The binder covered an exposed strand edge on an acyl-CoA thioesterase from Parahaliea, together with the largely hydrophobic face of a neighbouring helix. Its third strand paired with that edge through backbone hydrogen bonds, while its first helix and a later loop lay against the target helix.

Target sequence: MAPPKAFSDTLAVRYSDTDAQGHLYFANYMIYADEVAGHYMASLGLPAMNPQQAPCFFFTVNINCDFIGECVAGDRVLVSVGYRRLGRSSAELGFHLANAASGETLAAGTITQVFVDKDTRRSCAMPADYRQAILRAQPELLPPGKSDPES

Starting binder: MIKIVELEGEGVKARIVYDEDTDISTLQVDFPDKYTLREVLRIVSALVEEYIRQGHSVRISPIRLNN

Modelled complex:
Amino acid sequence: MAPPKAFSDTLAVRYSDTDAQGHLYFANYMIYADEVAGHYMASLGLPAMNPQQAPCFFFTVNINCDFIGECVAGDRVLVSVGYRRLGRSSAELGFHLANAASGETLAAGTITQVFVDKDTRRSCAMPADYRQAILRAQPELLPPGKSDPES
Amino acid sequence: MIKIVELEGEGVKARIVYDEDTDISTLQVDFPDKYTLREVLRIVSALVEEYIRQGHSVRISPIRLNN
């Protein structure tokens, strides 16, 4: 899968995130993807993905992650994120991690989340300002509606 | 050859699929809509660690997890 093009940031692998063999622990690949997803939302002027600041809860209902390469503390990881699908009450975020120096792919996959109202604790529609900002940044997510042929 | 490990607990179902031909492991997780990402990953990690503690091994390529 090609890296998502919507947003990327580089993180250094933290020693506290490694396992006893000195490698980034498998769960932390997805934690790093989530961190950069928060940076992406901030770049759009949306509240951080901190539950206290977000307009609703984001609960995860599916993860799919391919583990391809390893990395160690001090390595720099290029994390690329972008939405693959925006549903009414859910969204599928794509992610790709690569070694920033070598370009080697380390992990790639998707995280699917549902939006849950903080007061009622029931699923709800994606907040409209989030949906609009994401669609503005990723116009490829819009349904094919019109071709404007001319120039 | 495909090797599959299935783990379950706390309403979370995790599949770890290792493809020997590509040397790629895939984690696939489904769960109810009440967990944040960090909570799910903590549950999955605990399931994997218990599986290993029982004397089994699992490959999350290129990383092998065993006792």

All structures and binding outcomes here were computational estimates, and none was measured. Each design made replacements in the current lead, the best binder up to that point.

## Design 1: I24L

I24L, in the binder's pairing strand, was predicted to be harmless. Isoleucine touched target D66 and I68, whereas leucine reached only D66, suggesting that the I68 contact mattered little. A tie did not displace the current lead, so isoleucine stayed.

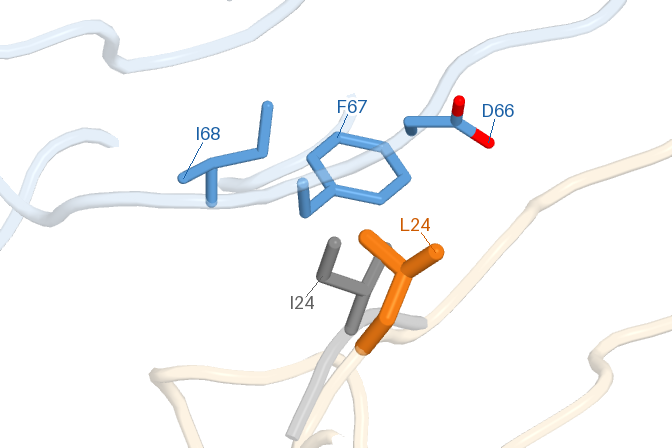
I24L is shown with the old side chain in gray, the new one in orange, and target D66, F67 and I68 in blue. Throughout, dashed lines are the polar contacts of just the one model drawn; the text follows the consensus of the predictions, so the two can differ.

## Design 2: L27R

Further along that strand, L27R was predicted to diminish binding and was dropped. Leucine sat among target F26, M30 and F67. Arginine kept the backbone hydrogen bond to target C65 but, of those three, touched only F26, and binder I24 and V29 also lost contacts. A long, charged side chain probably suited this hydrophobic patch poorly.

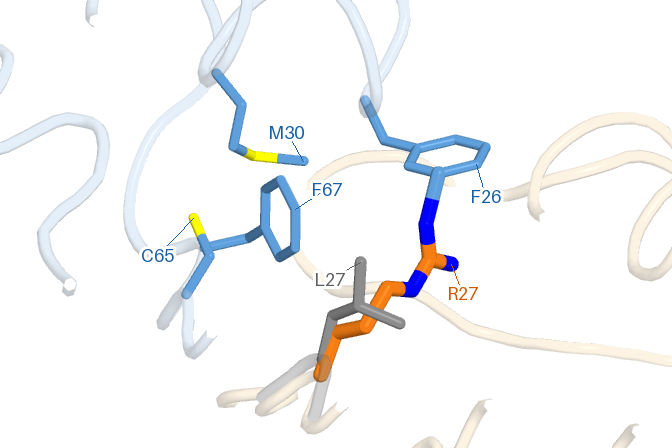
L27R is shown with target F26, M30, C65 and F67.

## Design 3: L37V

L37V, in the binder's first helix, left predicted binding about the same and was not kept. Valine still met target D34 and T60 but lost target I63 and I111, along with the backbone hydrogen bond to T60. Leucine's full reach seemed dispensable.

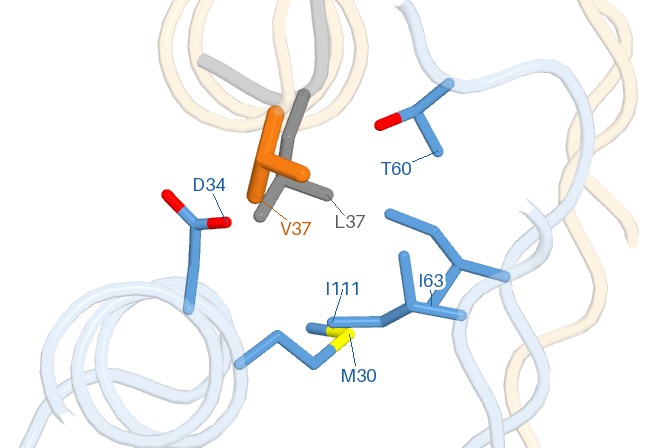
L37V appears among target M30, D34, T60, I63 and I111.

## Design 4: I60V

The loop replacement I60V was predicted to be harmless, without earning a place in the current lead. Isoleucine spanned target F26 and F67, while valine, one carbon smaller, touched F26 alone, which apparently sufficed.

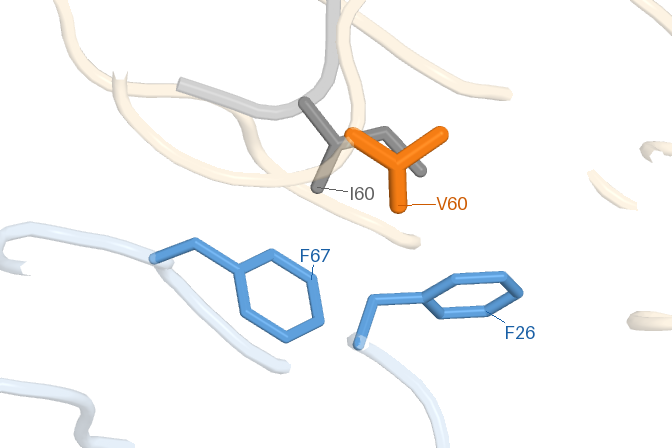
I60V is drawn beside target F26 and F67.

## Design 5: D33P

D33P, in the loop after the pairing strand, was predicted to boost binding and entered the current lead. Both residues only grazed target F59, V61, V114 and V116, so the contacts did not explain the gain. Proline may have stiffened the loop, or removing a charge near hydrophobic residues may have helped.

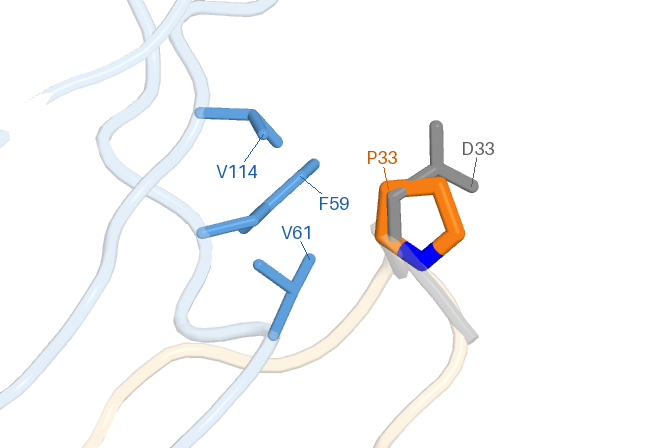
D33P is shown near target F59, V61 and V114.

## Design 6: S61T

S61T made no appreciable difference to predicted binding and was set aside. Serine in this binder loop skimmed target F67 and I68, whereas threonine rested against target F26, Y29 and F67. Binder P62 meanwhile lost contact with target E70, perhaps offsetting the added packing.

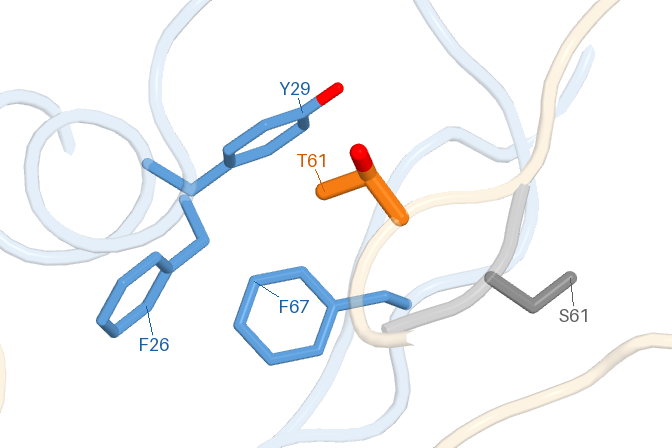
S61T appears with target F26, Y29 and F67.

## Design 7: T26R, Q28S and K34M

Together, T26R, Q28S and K34M were predicted to be harmless. On the binder strand, R26 turned a hydrogen bond with target D66 into a salt bridge, and S28 hydrogen-bonded to target N64, which glutamine had only brushed. Loop residue 34 remained marginal to target F59, and binder V29 lost its packing against target I63. The new polar interactions may have done little more than replace those with water, and none of the replacements was retained.

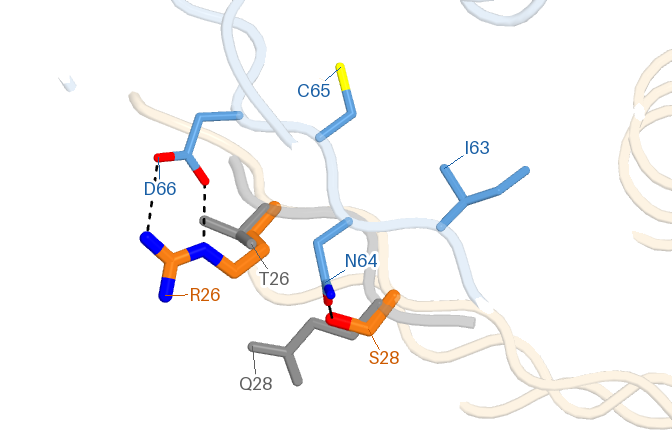
T26R and Q28S are shown along target I63, N64, C65 and D66.

## Design 8: L27Y, L37F and E49H

The combination of L27Y, L37F and E49H was predicted to be harmful and was discarded. Binder Y27 kept target F26 and F67 but lost M30. Binder F37 picked up M30 while losing the backbone hydrogen bond to target T60, and binder H49 preserved the hydrogen bond to target Y25. Nearby, binder V29 and F31 lost contacts as V40 gained some. Given L27R, the larger, more polar tyrosine was a plausible culprit, though it was not tested alone.

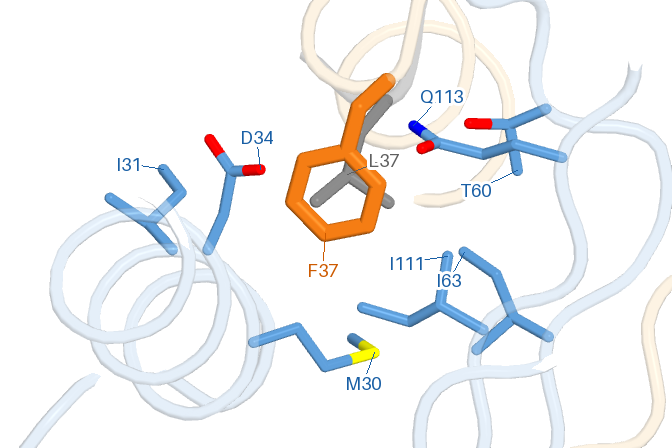
L37F is shown amid target M30, D34, T60, I63 and I111.

## Design 9: P62Y

Predicted binding held steady with P62Y, so proline remained in this binder loop. Tyrosine kept target E70 and exchanged target G69 for H23, while binder V29 lost its packing against target I63. The aromatic ring seemed merely to redistribute contacts.

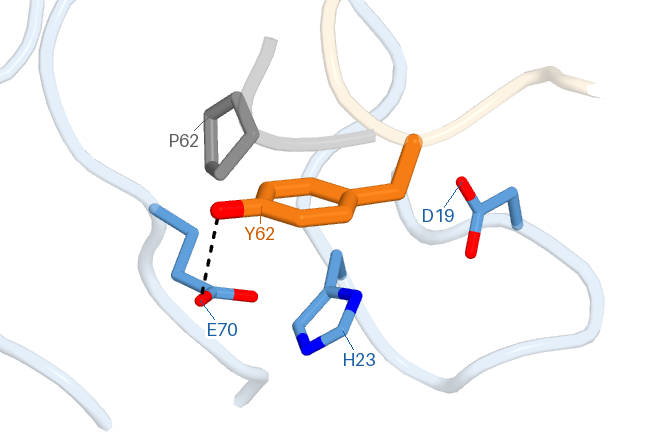
P62Y is shown near target D19, H23 and E70, with the old binder laid onto the new pose.

## Design 10: L37F, E49R and I63V

L37F, E49R and I63V were jointly predicted to be harmless and were not carried forward. Binder F37 again gained target M30 and lost its bond to target T60. Binder R49 gave up the hydrogen bond to target Y25, while loop residue V63 settled against target H23. Phenylalanine at binder position 37 could evidently be accommodated, which strengthened the suspicion of L27Y in design 8.

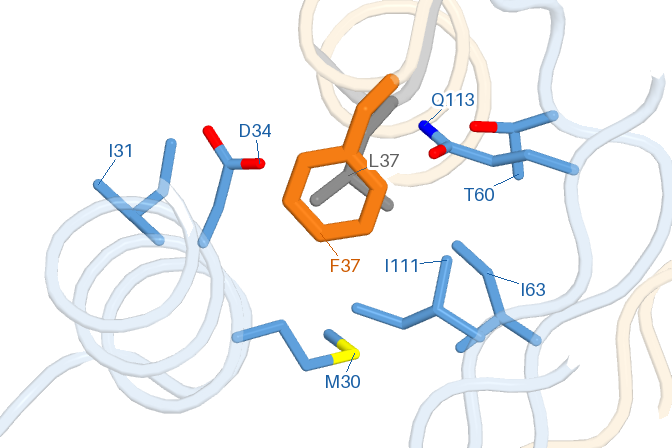
L37F is drawn with target M30, D34, T60, I63 and I111.

## Design 11: S25V, Q28N and S61P

S25V, Q28N and S61P were predicted to be helpful as a set, and all joined D33P in the current lead. Binder V25 kept its backbone bond to target F67 and added hydrophobic contact with it, while N28 hydrogen-bonded to target N62. Binder P61 nestled against target F26, Y29 and F67 and formed a backbone hydrogen bond with F26. Elsewhere, binder V40 and P62 gained contacts, but L27 lost target M30, and binder L37 and L41 lost target I63.

Threonine at binder position 61 had reached the same aromatics without benefit, so proline's rigidity or the backbone bond may have mattered. No single replacement could be credited, however.

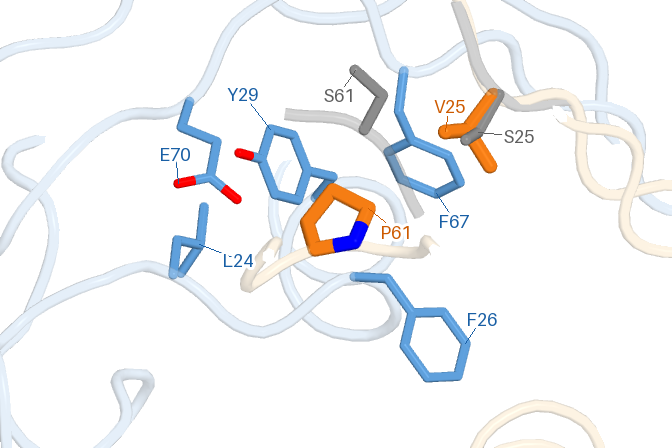
S61P and S25V are shown with target F26, Y29 and F67, with the old binder laid onto the new pose.

## Design 12: F31A

F31A, in the pairing strand, was predicted to boost binding and was added to the current lead. Alanine retained both the backbone bond and the packing with target V61 but no longer reached target I63. Binder L37 and L41 regained that residue, while N28 lost its bond to target N62. Removing the ring may have let the binder helix sit more snugly.

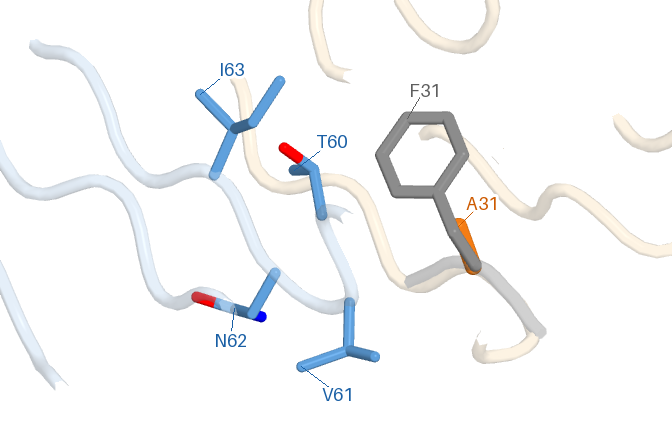
F31A appears beside target T60, V61, N62 and I63.

## Design 13: R38A

In the binder helix, R38A was predicted to be harmless and was not adopted. Arginine had leaned on target I31, which alanine scarcely reached. A salt bridge appeared between binder R64 and target E70, so the lost contact was probably either minor or compensated.

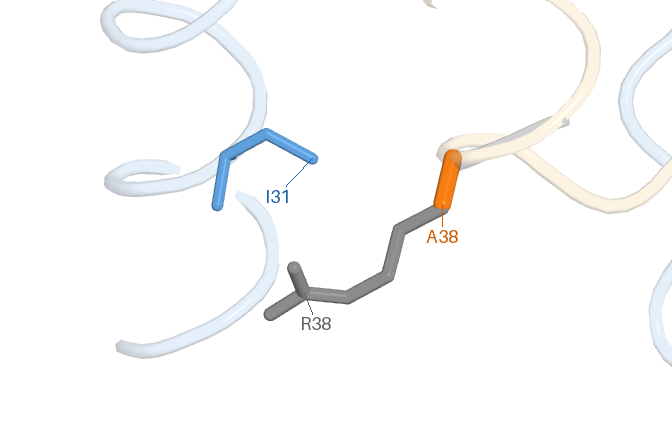
R38A is shown next to target I31.

## Design 14: R64S

The prediction for R64S was neutral, leaving the current lead unchanged. Arginine in this binder loop had no consistent partner, and serine only brushed target D19, as might be expected at the rim of an interface.

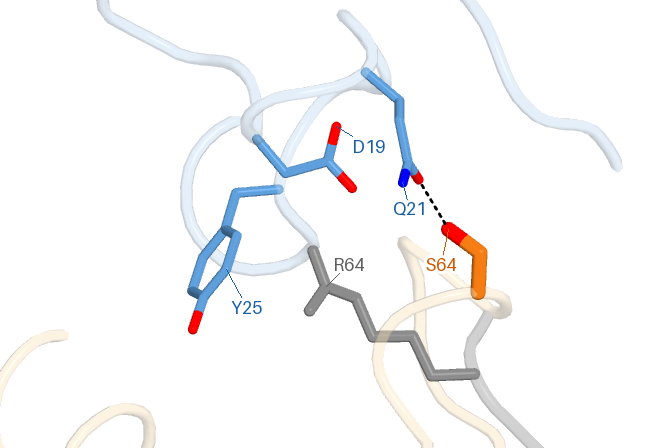
R64S is drawn near target D19, Q21 and Y25.

## Design 15: N28T

N28T neither boosted nor diminished predicted binding, and asparagine stayed. On the binder strand, threonine turned glancing contact into a hydrogen bond with target N64, and binder R64 again paired with target E70. As in design 7, extra polar interactions brought no evident reward.

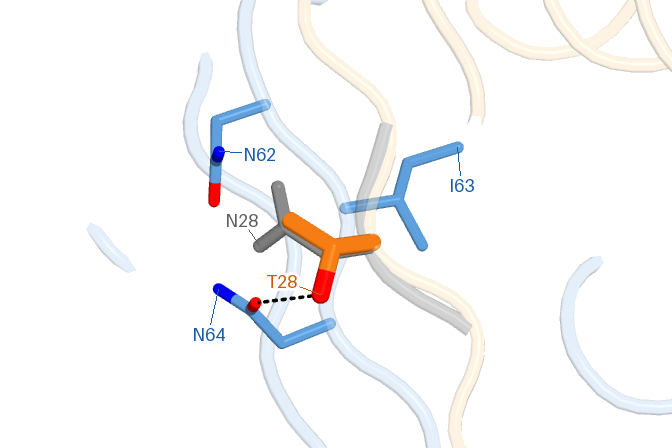
N28T is shown alongside target N62, I63 and N64.

## Design 16: K34V

K34V was predicted to be harmless and was not taken up. Valine, like lysine and methionine before it, hardly engaged target F59, suggesting that this binder loop side chain contributed little.

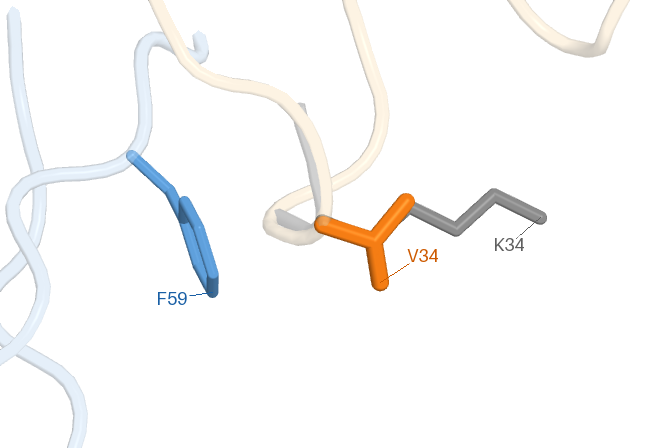
K34V appears near target F59.

## The final binder

The best overall was design 12, carrying S25V, Q28N, F31A, D33P and S61P. It was predicted to bind far better than the starting binder, and its interface was modelled with confidence.

Final sequence: MIKIVELEGEGVKARIVYDEDTDIVTLNVDAPPKYTLREVLRIVSALVEEYIRQGHSVRIPPIRLNN

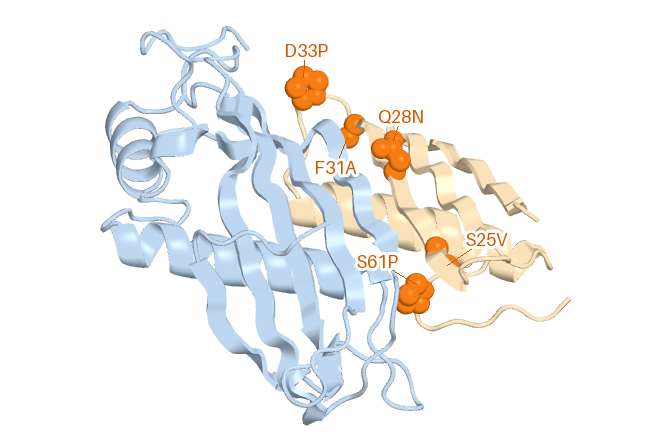
The final complex is shown with the target in pale blue, the binder in pale orange, and side chains that differ from the start as orange spheres.

## What the target wanted

The predictions favored a binder that extended the target's sheet, with the backbones of binder positions 25, 27, 29 and 31 bonded to target F67, C65, I63 and V61, respectively. Hydrophobic side chains backed this pairing. Binder L27 met target F26 and F67, binder L37 and L41 shared target I63, and binder V44, V48, I60 and P61 gathered around target F26.

On the binder, the favored choices were leucine at 27, the small alanine at 31, proline at 33, and V25, N28 and P61 as a group. Positions 24, 37 and 60 accepted other hydrophobic residues, while 34, 38 and 64 did not appear to need their positive charge. The predictions argued against arginine, and possibly tyrosine, at 27 and against a bulky phenylalanine at 31. Extra side-chain hydrogen bonds or salt bridges along the strand offered no clear predicted gain of their own.